Scientist: The surface this nanobody covers spans a helix, neighbouring strands and several loops of an addiction module RelE/StbE family toxin from Azospirillaceae.

The target sequence is: MKVRWTRPATRNLMDIHDYLSQFNSAAALKLVKSLRAQAQGLGSHPQKGRQGRINGTRELVISGADFIIAYQITENSVDILAIRHTARDWPARLDR

The starting nanobody is: EVQLVESGGGVVQPGRSLRLSCAASGFTISDYAVHWVRQAPGKGLEWIGNIQNIGVTFYNPSLKSLVTISRDDSTNTLYLQMNSLRAEDTAIYYCARGDYSSRDYYENGFAYWGKGTLVTVSS

In silico complex, binder last:
């Protein structure tokens, strides 16, 4: 199936890249590329994710990267709705 | 059941190196991001760094020159190498992982923690 990226999902990926780059820019690029590739792979395996929090959506849990890809399956496409960080920020302080 | 068990702590002299281990069971360590965190006496939790499933590492900028995180997939074990230890590195060291089986993962920090291993840097 065709994979389509919403503006919010594209913005999410850019924001993740910016956040991770403050720690390690080379590692950030590798991780963002991996997230993009896994989202694109949903075109071949749209049922890979589990039922999402919102009815009619699905979520692919990327446990190796602490991220969730939220998407939906339409008649003609897999639409990437959001990419969310599953844990709070990786701060020097964990008291949030 | 998911378990994380830290080991390798003890009393070391300033300037020495120490390697801590985190033995994981109930999950494959290379499928998850796993983190190191420490807590000095009377202080809050301090994030040290992590290793991602793809093998890349991220470190707290204040510690990145002193620590190295690695993993041995054949023994399902995470490591923290610490060099040039100082008295201020005295802390309980924990490994930690998120909970990815629950829909509450947005609201949770790390759901799985070891009991910690104490490192005391003292002459």
């Amino acid at each position: 199936m065709k994979v389509r990226w919403t503006r919010p999902a594209t913005r999410n990926l850019m924001d993740i890249h910016d956040y991770l780059s403050q720690f390690n820019s080379a590692a950030a690029l590798k991780l963002v590329k991996s997230l993009r590739a896994q989202a694109q792979g949903l075109g071949s395996h749209p049922q890979k994710g589990r039922q999402g929090r919102i009815n009619g959506t699905r979520e692919l849990v990327i446990s190796g990267a602490d991220f969730i890809i939220a998407y939906q399956i339409t008649e003609n496409s897999v639409d990437i709705l959001a990419i969310r960080h599953t844990a709070r920020d990786w701060p020097a302080r964990l008291d949030r | 059941e998911v378990q994380l068990v830290e080991s390798g702590g003890g009393v070391v002299q300033p300037g020495r190196s120490l390697r801590l281990s985190c033995a994981a069971s109930g999950f494959t360590i290379s499928d998850y991001a796993v983190h190191w965190v420490r807590q000095a006496p009377g202080k809050g939790l301090e994030w040290i760094g992590n290793i991602q499933n793809i093998g890349v590492t991220f470190y707290n900028p204040s510690l990145k020159s002193l620590v190295t995180i690695s993993r041995d997939d054949s023994t399902n074990t995470l490591y923290l190498q610490m060099n040039s230890l100082r008295a201020e590195d005295t802390a309980i060291y924990y490994c930690a992982r998120g909970d990815y089986s629950s829909r509450d993962y947005y609201e949770n920090g790390f759901a799985y923690w070891g009991k910690g291993t104490l490192v005391t840097v003292s002459s």

Colleague: Every structure and outcome here is computed, and none is measured in an assay. Numbering runs sequentially along each chain, without an antibody scheme.

Scientist: What does N50L/Y100I/Y105S do to the starting design?

Colleague: Predicted affinity falls sharply. Originally, binder N50 in CDR2 rests on target W90, while in CDR3, Y100 lies against target V61 and S63 and Y105 hydrogen-bonds to target E59. The edited design has no reliable placement, and no single edit can be blamed.

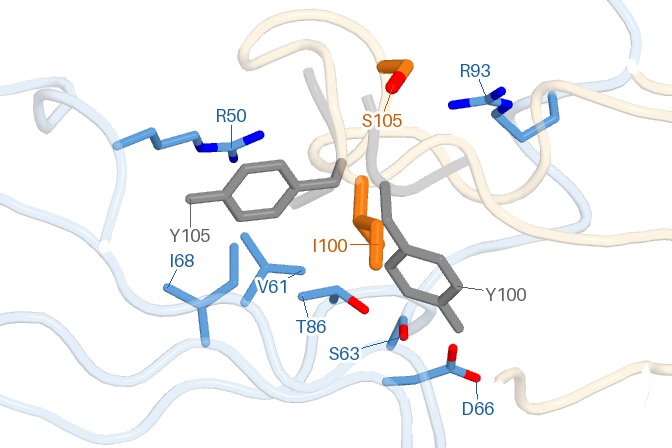
Y100I and Y105S are shown near target R50, V61, S63, I68 and T86, with old side chains gray, new ones orange and target residues blue. Throughout, dashed lines are the polar contacts of just the one model drawn; some don't hold up in repeat predictions, and the text doesn't count them.

Scientist: And I54E/Y100D?

Colleague: That is expected to reduce affinity. Binder I54 in CDR2 touches K30, L31 and S34 on the target helix. Both edits put charges where side chains pack, which may be costly, though the new pose is uncertain.

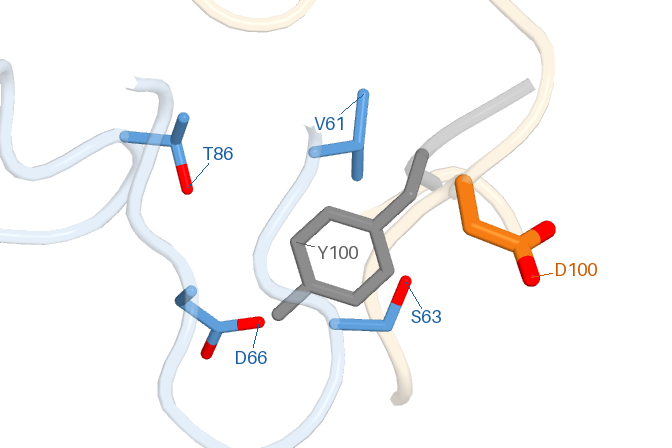
Y100D is shown with target V61, S63, D66 and T86.

Scientist: What about A33T in CDR1?

Colleague: It is predicted to diminish binding. The alanine pairs backbone to backbone with target S63. Threonine still bonds to that backbone and adds a hydrogen bond to target D66, but binder H35 loses its own bond to D66. The larger side chain may disturb a close fit.

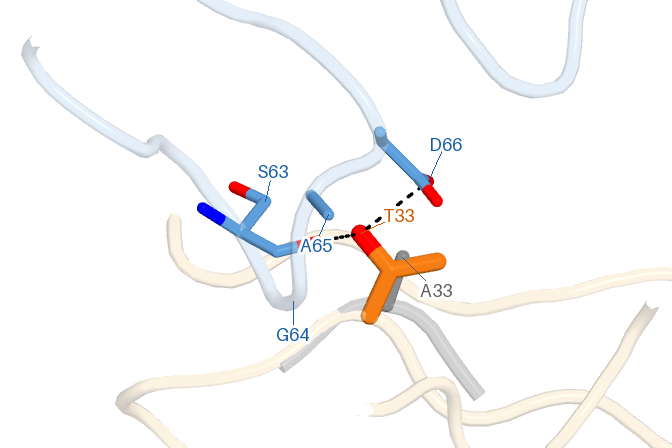
A33T sits beside target S63, G64, A65 and D66.

Scientist: How does Q52D/Y105T fare?

Colleague: Predicted affinity falls. Binder Q52 in CDR2 normally contacts target L31, and Y105 lies on target I68 and T86. Shorter replacements might not reach, but there is no dependable pose to show it.

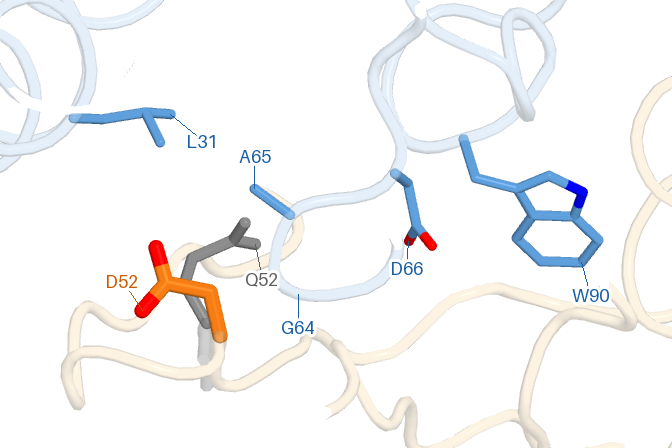
Q52D appears with target L31, G64, A65, D66 and W90.

Scientist: And Q52N/E107D?

Colleague: It is expected to reduce affinity greatly, and its placement is unresolved. Binder E107 has no steady target contact, so shortening Q52 is a suspect, although an effect on CDR3 shape is also possible.

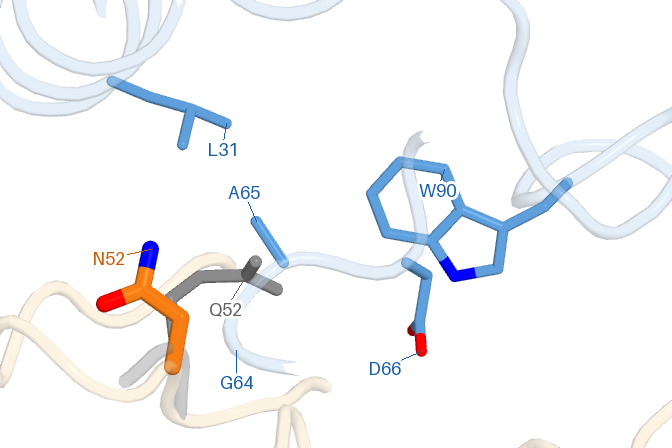
Q52N is drawn among target L31, G64, A65, D66 and W90.

Scientist: What happens with R103Y in CDR3?

Colleague: Predicted affinity rises, making this the running best. Tyrosine keeps the hydrogen bonds to target Q51 and R53 and adds packing against target R50, R53 and E59. A neutral ring plausibly suits this arginine-rich patch better than another positive charge.

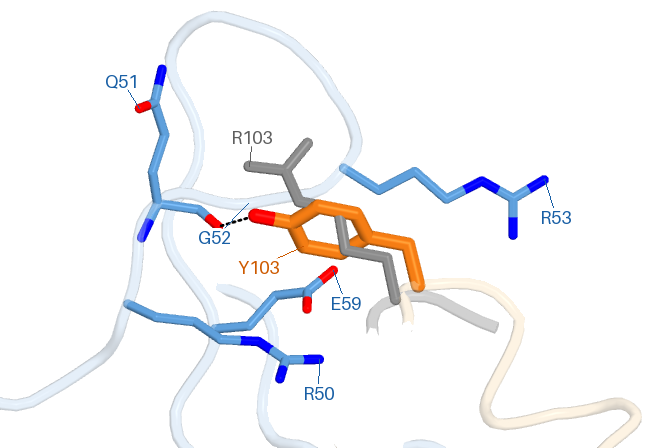
R103Y is shown with target R50, Q51, R53 and E59.

Scientist: Building on that, what about N53T/Y106D/A111D?

Colleague: This design is predicted to diminish binding severely. Beforehand, binder N53 pairs with the backbone of target G64, Y106 packs and hydrogen-bonds with target R53, and A111 makes no lasting contact. Losing the ring may matter, but without a trustworthy pose the cause stays open.

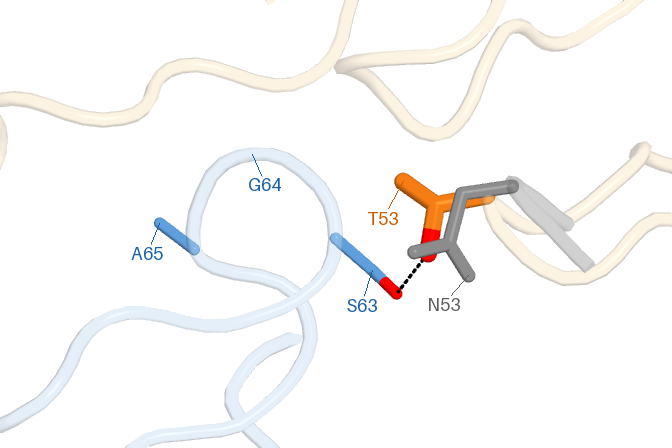
N53T lies next to target S63, G64 and A65.

Scientist: And Y103G?

Colleague: Predicted affinity drops. Glycine only grazes target R53, giving up the tyrosine's packing and hydrogen bonds. Binder D31, A33 and Y100 also lose contacts with target S63 or A65, suggesting that the loosening spreads.

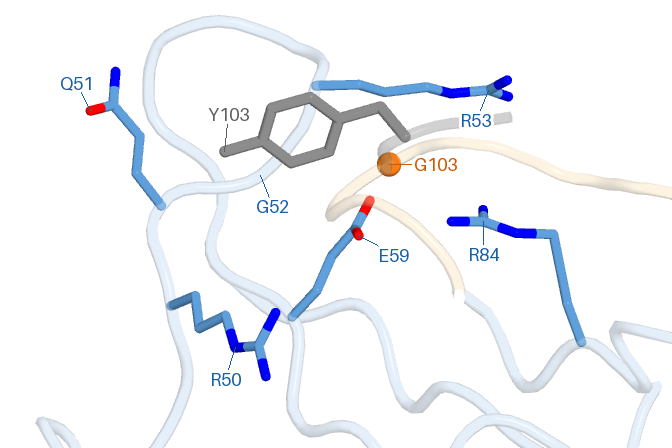
Y103G appears with target R50, Q51, R53, E59 and R84.

Scientist: What does F58H do in CDR2?

Colleague: It is expected to reduce affinity sharply. The phenylalanine nestles among target L20, F23, N24, A27, A28, L31 and W90. Histidine yields no convincing pose, probably because a smaller, polar ring suits this largely hydrophobic patch poorly.

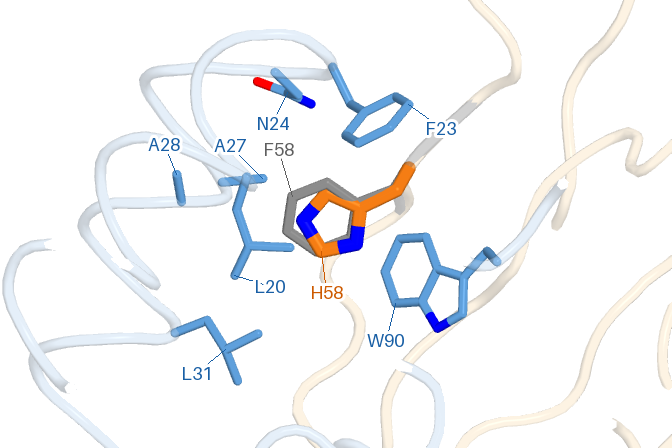
F58H, laid onto the earlier design's pose, is shown with target L20, F23, A27, L31 and W90.

Scientist: How about Q52Y/G98R/N108G?

Colleague: Predicted affinity rises substantially, and this becomes the running best. Binder Y52 keeps the contacts with target L31 and A65 and also reaches G64. In CDR3, R98 forms a salt bridge with target D66 where glycine had no steady contact, while G108 gives up a faint touch on target T86. Added packing and charge pairing may outweigh losses elsewhere, including binder T57's bond to target N24, but no edit is isolated.

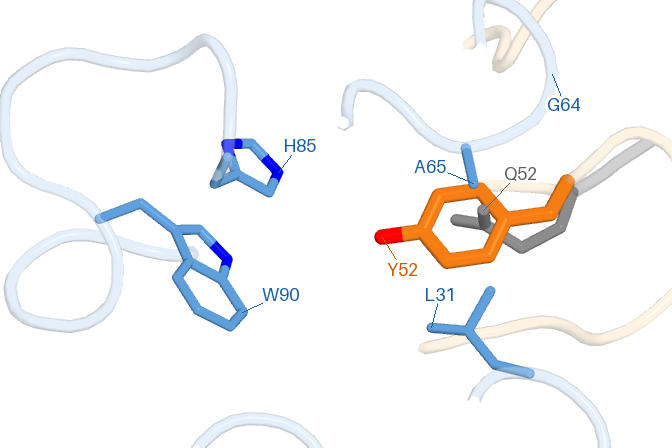
Q52Y is drawn with target L31, G64, A65, H85 and W90.

Scientist: And D31N in CDR1?

Colleague: Predicted affinity holds about level, so the edit is not kept. Either residue bonds to target S63 and G64 through its backbone, which may explain the tolerance.

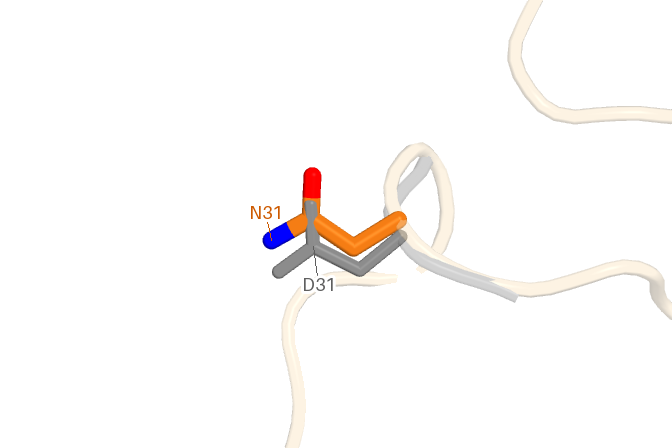
D31N is shown with no target residue close enough to draw.

Scientist: What about Y103P?

Colleague: Expected binding is about unchanged, and the running best stays. Tyrosine contacts target R50, Q51 and R53, whereas proline merely brushes R50. New packing, including binder Y105 on target R50 and binder Y106 on target I68, may compensate.

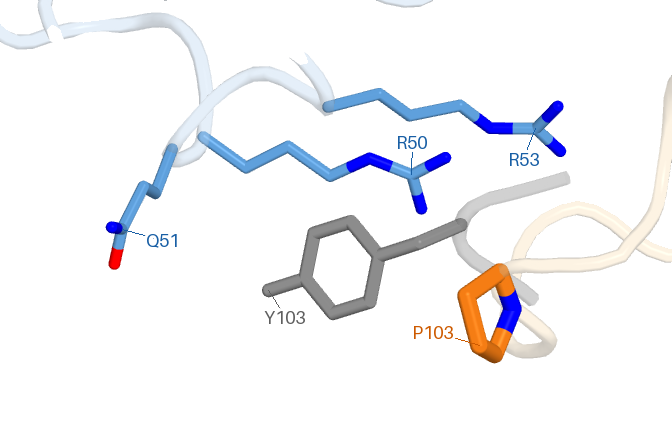
Y103P sits near target R50, Q51 and R53.

Scientist: How does Y52F/R98P/E107G compare?

Colleague: It is predicted to diminish binding greatly. Binder F52 keeps target L31 and A65 but loses G64, and P98 forfeits the salt bridge to target D66. Binder position 107 has no steady contact either way. The lost charge pair is a plausible cause, though proline and glycine could also reshape CDR3.

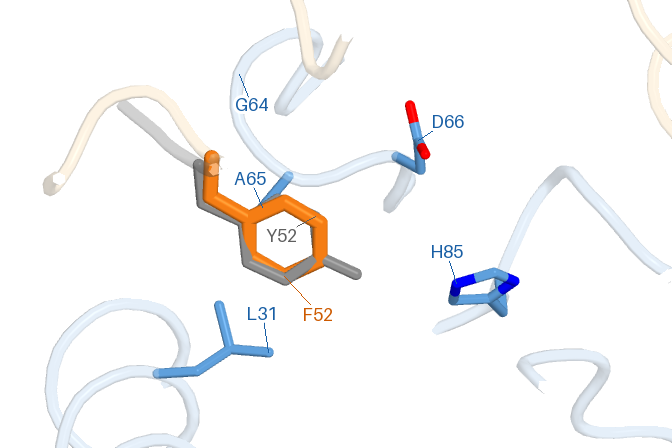
Y52F appears beside target L31, G64, A65 and D66.

Scientist: And Y106V?

Colleague: Predicted affinity hardly moves, so tyrosine stays. In the running best, this CDR3 ring only skims target R53, T86, A87 and R88, so there may be little to lose. Valine makes a backbone hydrogen bond with target R88.

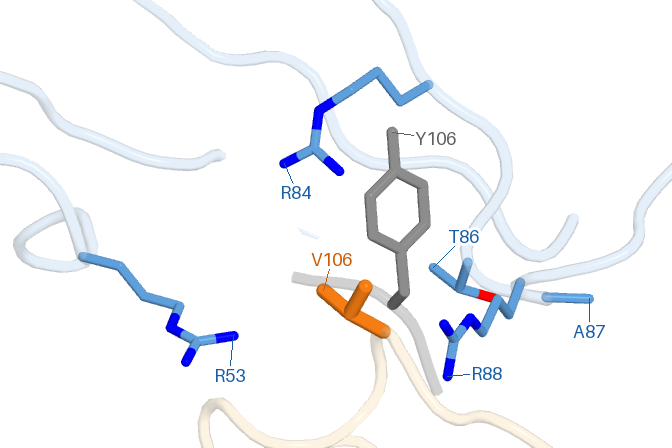
Y106V is shown with target R53, R84, T86, A87 and R88.

Scientist: What comes of F58N/Y100R/S102L?

Colleague: Predicted affinity falls steeply, with no credible placement. The edits remove binder F58's ring from the target helix and Y100's from target V61, S63, D66 and T86. They also replace binder S102, whose backbone bonds to target R50. Lost aromatic packing would fit the F58H result, but the effects cannot be separated.

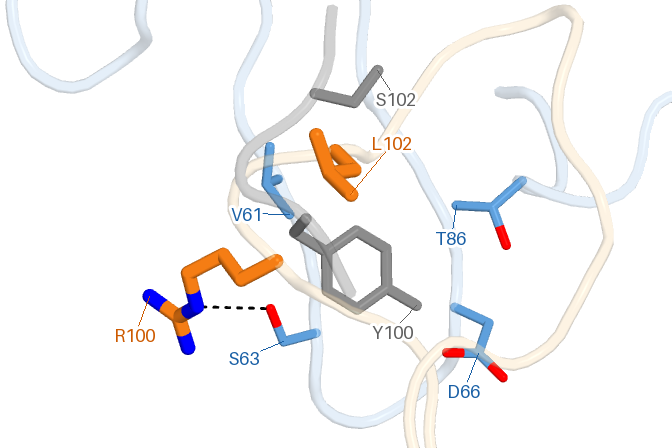
Y100R and S102L are drawn with target V61, S63, D66 and T86.

Scientist: And D31N/N53S?

Colleague: This pair is expected to enhance affinity and becomes the running best. Binder position 31 keeps its backbone bonds to target S63 and G64, and position 53 in CDR2 keeps its bond and packing with G64. Since D31N alone is neutral, N53S probably contributes, alone or in combination. The contacts do not explain the gain.

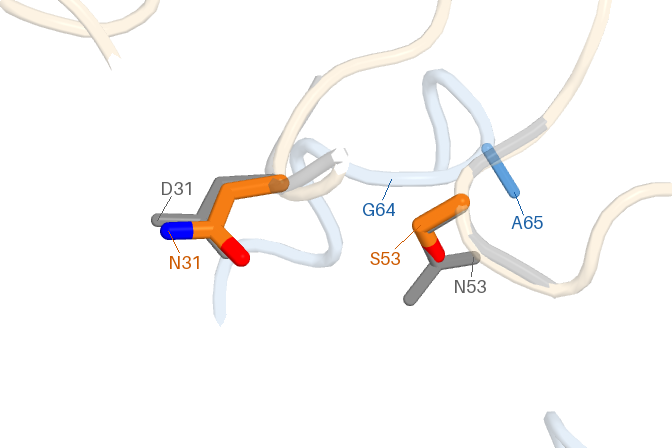
D31N and N53S appear with target G64 and A65.

Scientist: What does Y100F do?

Colleague: It leaves predicted binding much the same and is not carried forward. Phenylalanine loses the hydrogen bond to target D66 but retains the packing and the backbone bond to target R50. The ring seems to matter more than its hydroxyl.

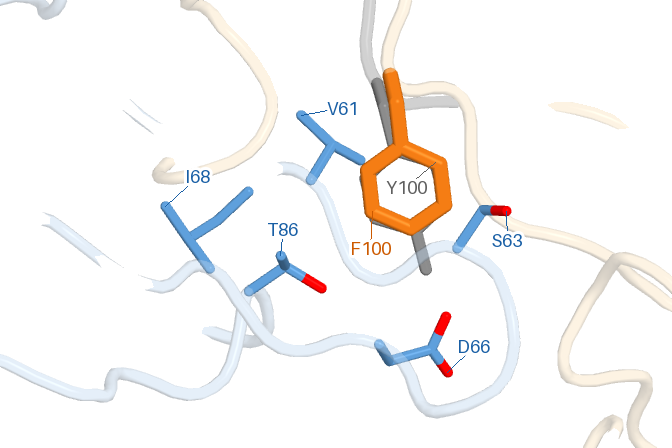
Y100F is shown among target V61, S63, D66, I68 and T86.

Scientist: What about Y103G on this running best?

Colleague: Predicted affinity is roughly unchanged, and tyrosine is retained. Glycine again surrenders the contacts around target R53, but now binder R98, Y100 and Y105 gain contacts with target A87, T86 and V61, respectively. The intervening edits may make the interface less dependent on this ring.

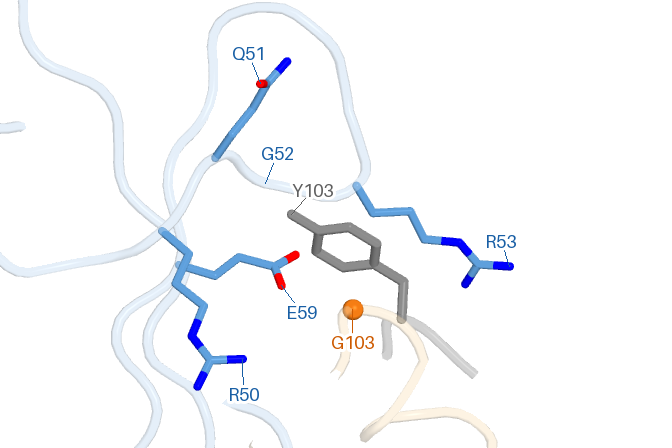
Y103G is drawn near target R50, Q51, R53 and E59.

Scientist: And Y52N/Y105D?

Colleague: That is predicted to diminish binding markedly. Binder N52 keeps target A65 but loses L31 and G64. Binder D105 loses the tyrosine's contacts with target E59, I68 and T86, and its charge may repel E59. Either edit could be responsible.

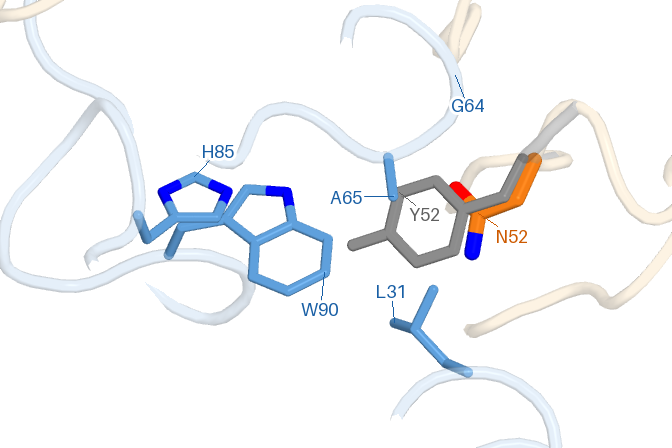
Y52N appears with target L31, G64, A65, H85 and W90.

Scientist: Which design is best overall?

Colleague: The one carrying D31N/Q52Y/N53S/G98R/R103Y/N108G. Its predicted affinity is far above the start's, and its interface is modelled with confidence.

Its sequence is: EVQLVESGGGVVQPGRSLRLSCAASGFTISNYAVHWVRQAPGKGLEWIGNIYSIGVTFYNPSLKSLVTISRDDSTNTLYLQMNSLRAEDTAIYYCARRDYSSYDYYEGGFAYWGKGTLVTVSS

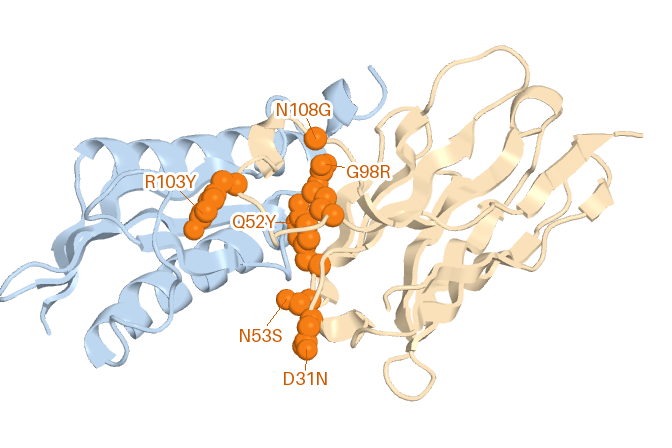
The whole final complex shows the target in pale blue and the binder in pale orange, with side chains that differ from the start as orange spheres.

Scientist: So what does this target want from a binder?

Colleague: The predictions favor aromatic packing: binder F58 on the hydrophobic face of the target helix, Y52 between target L31 and the G64 loop, tyrosine or phenylalanine at 100 over target V61, and Y105 by target E59 and I68. They also favor binder R98 opposite target D66. The evidence for 52, 98 and 105 comes only from combined edits.

Binder positions 31, 33 and 53 hold target S63 and G64 through backbone bonds, with alanine favored at 33 and serine at 53 alongside N31. Tyrosine is preferred to arginine at binder 103, though later designs tolerate proline or glycine there, and valine at 106. The predictions argue against histidine at 58, threonine at 33, and combinations that put proline at 98 or short polar or acidic side chains at 52, 58, 100 or 105.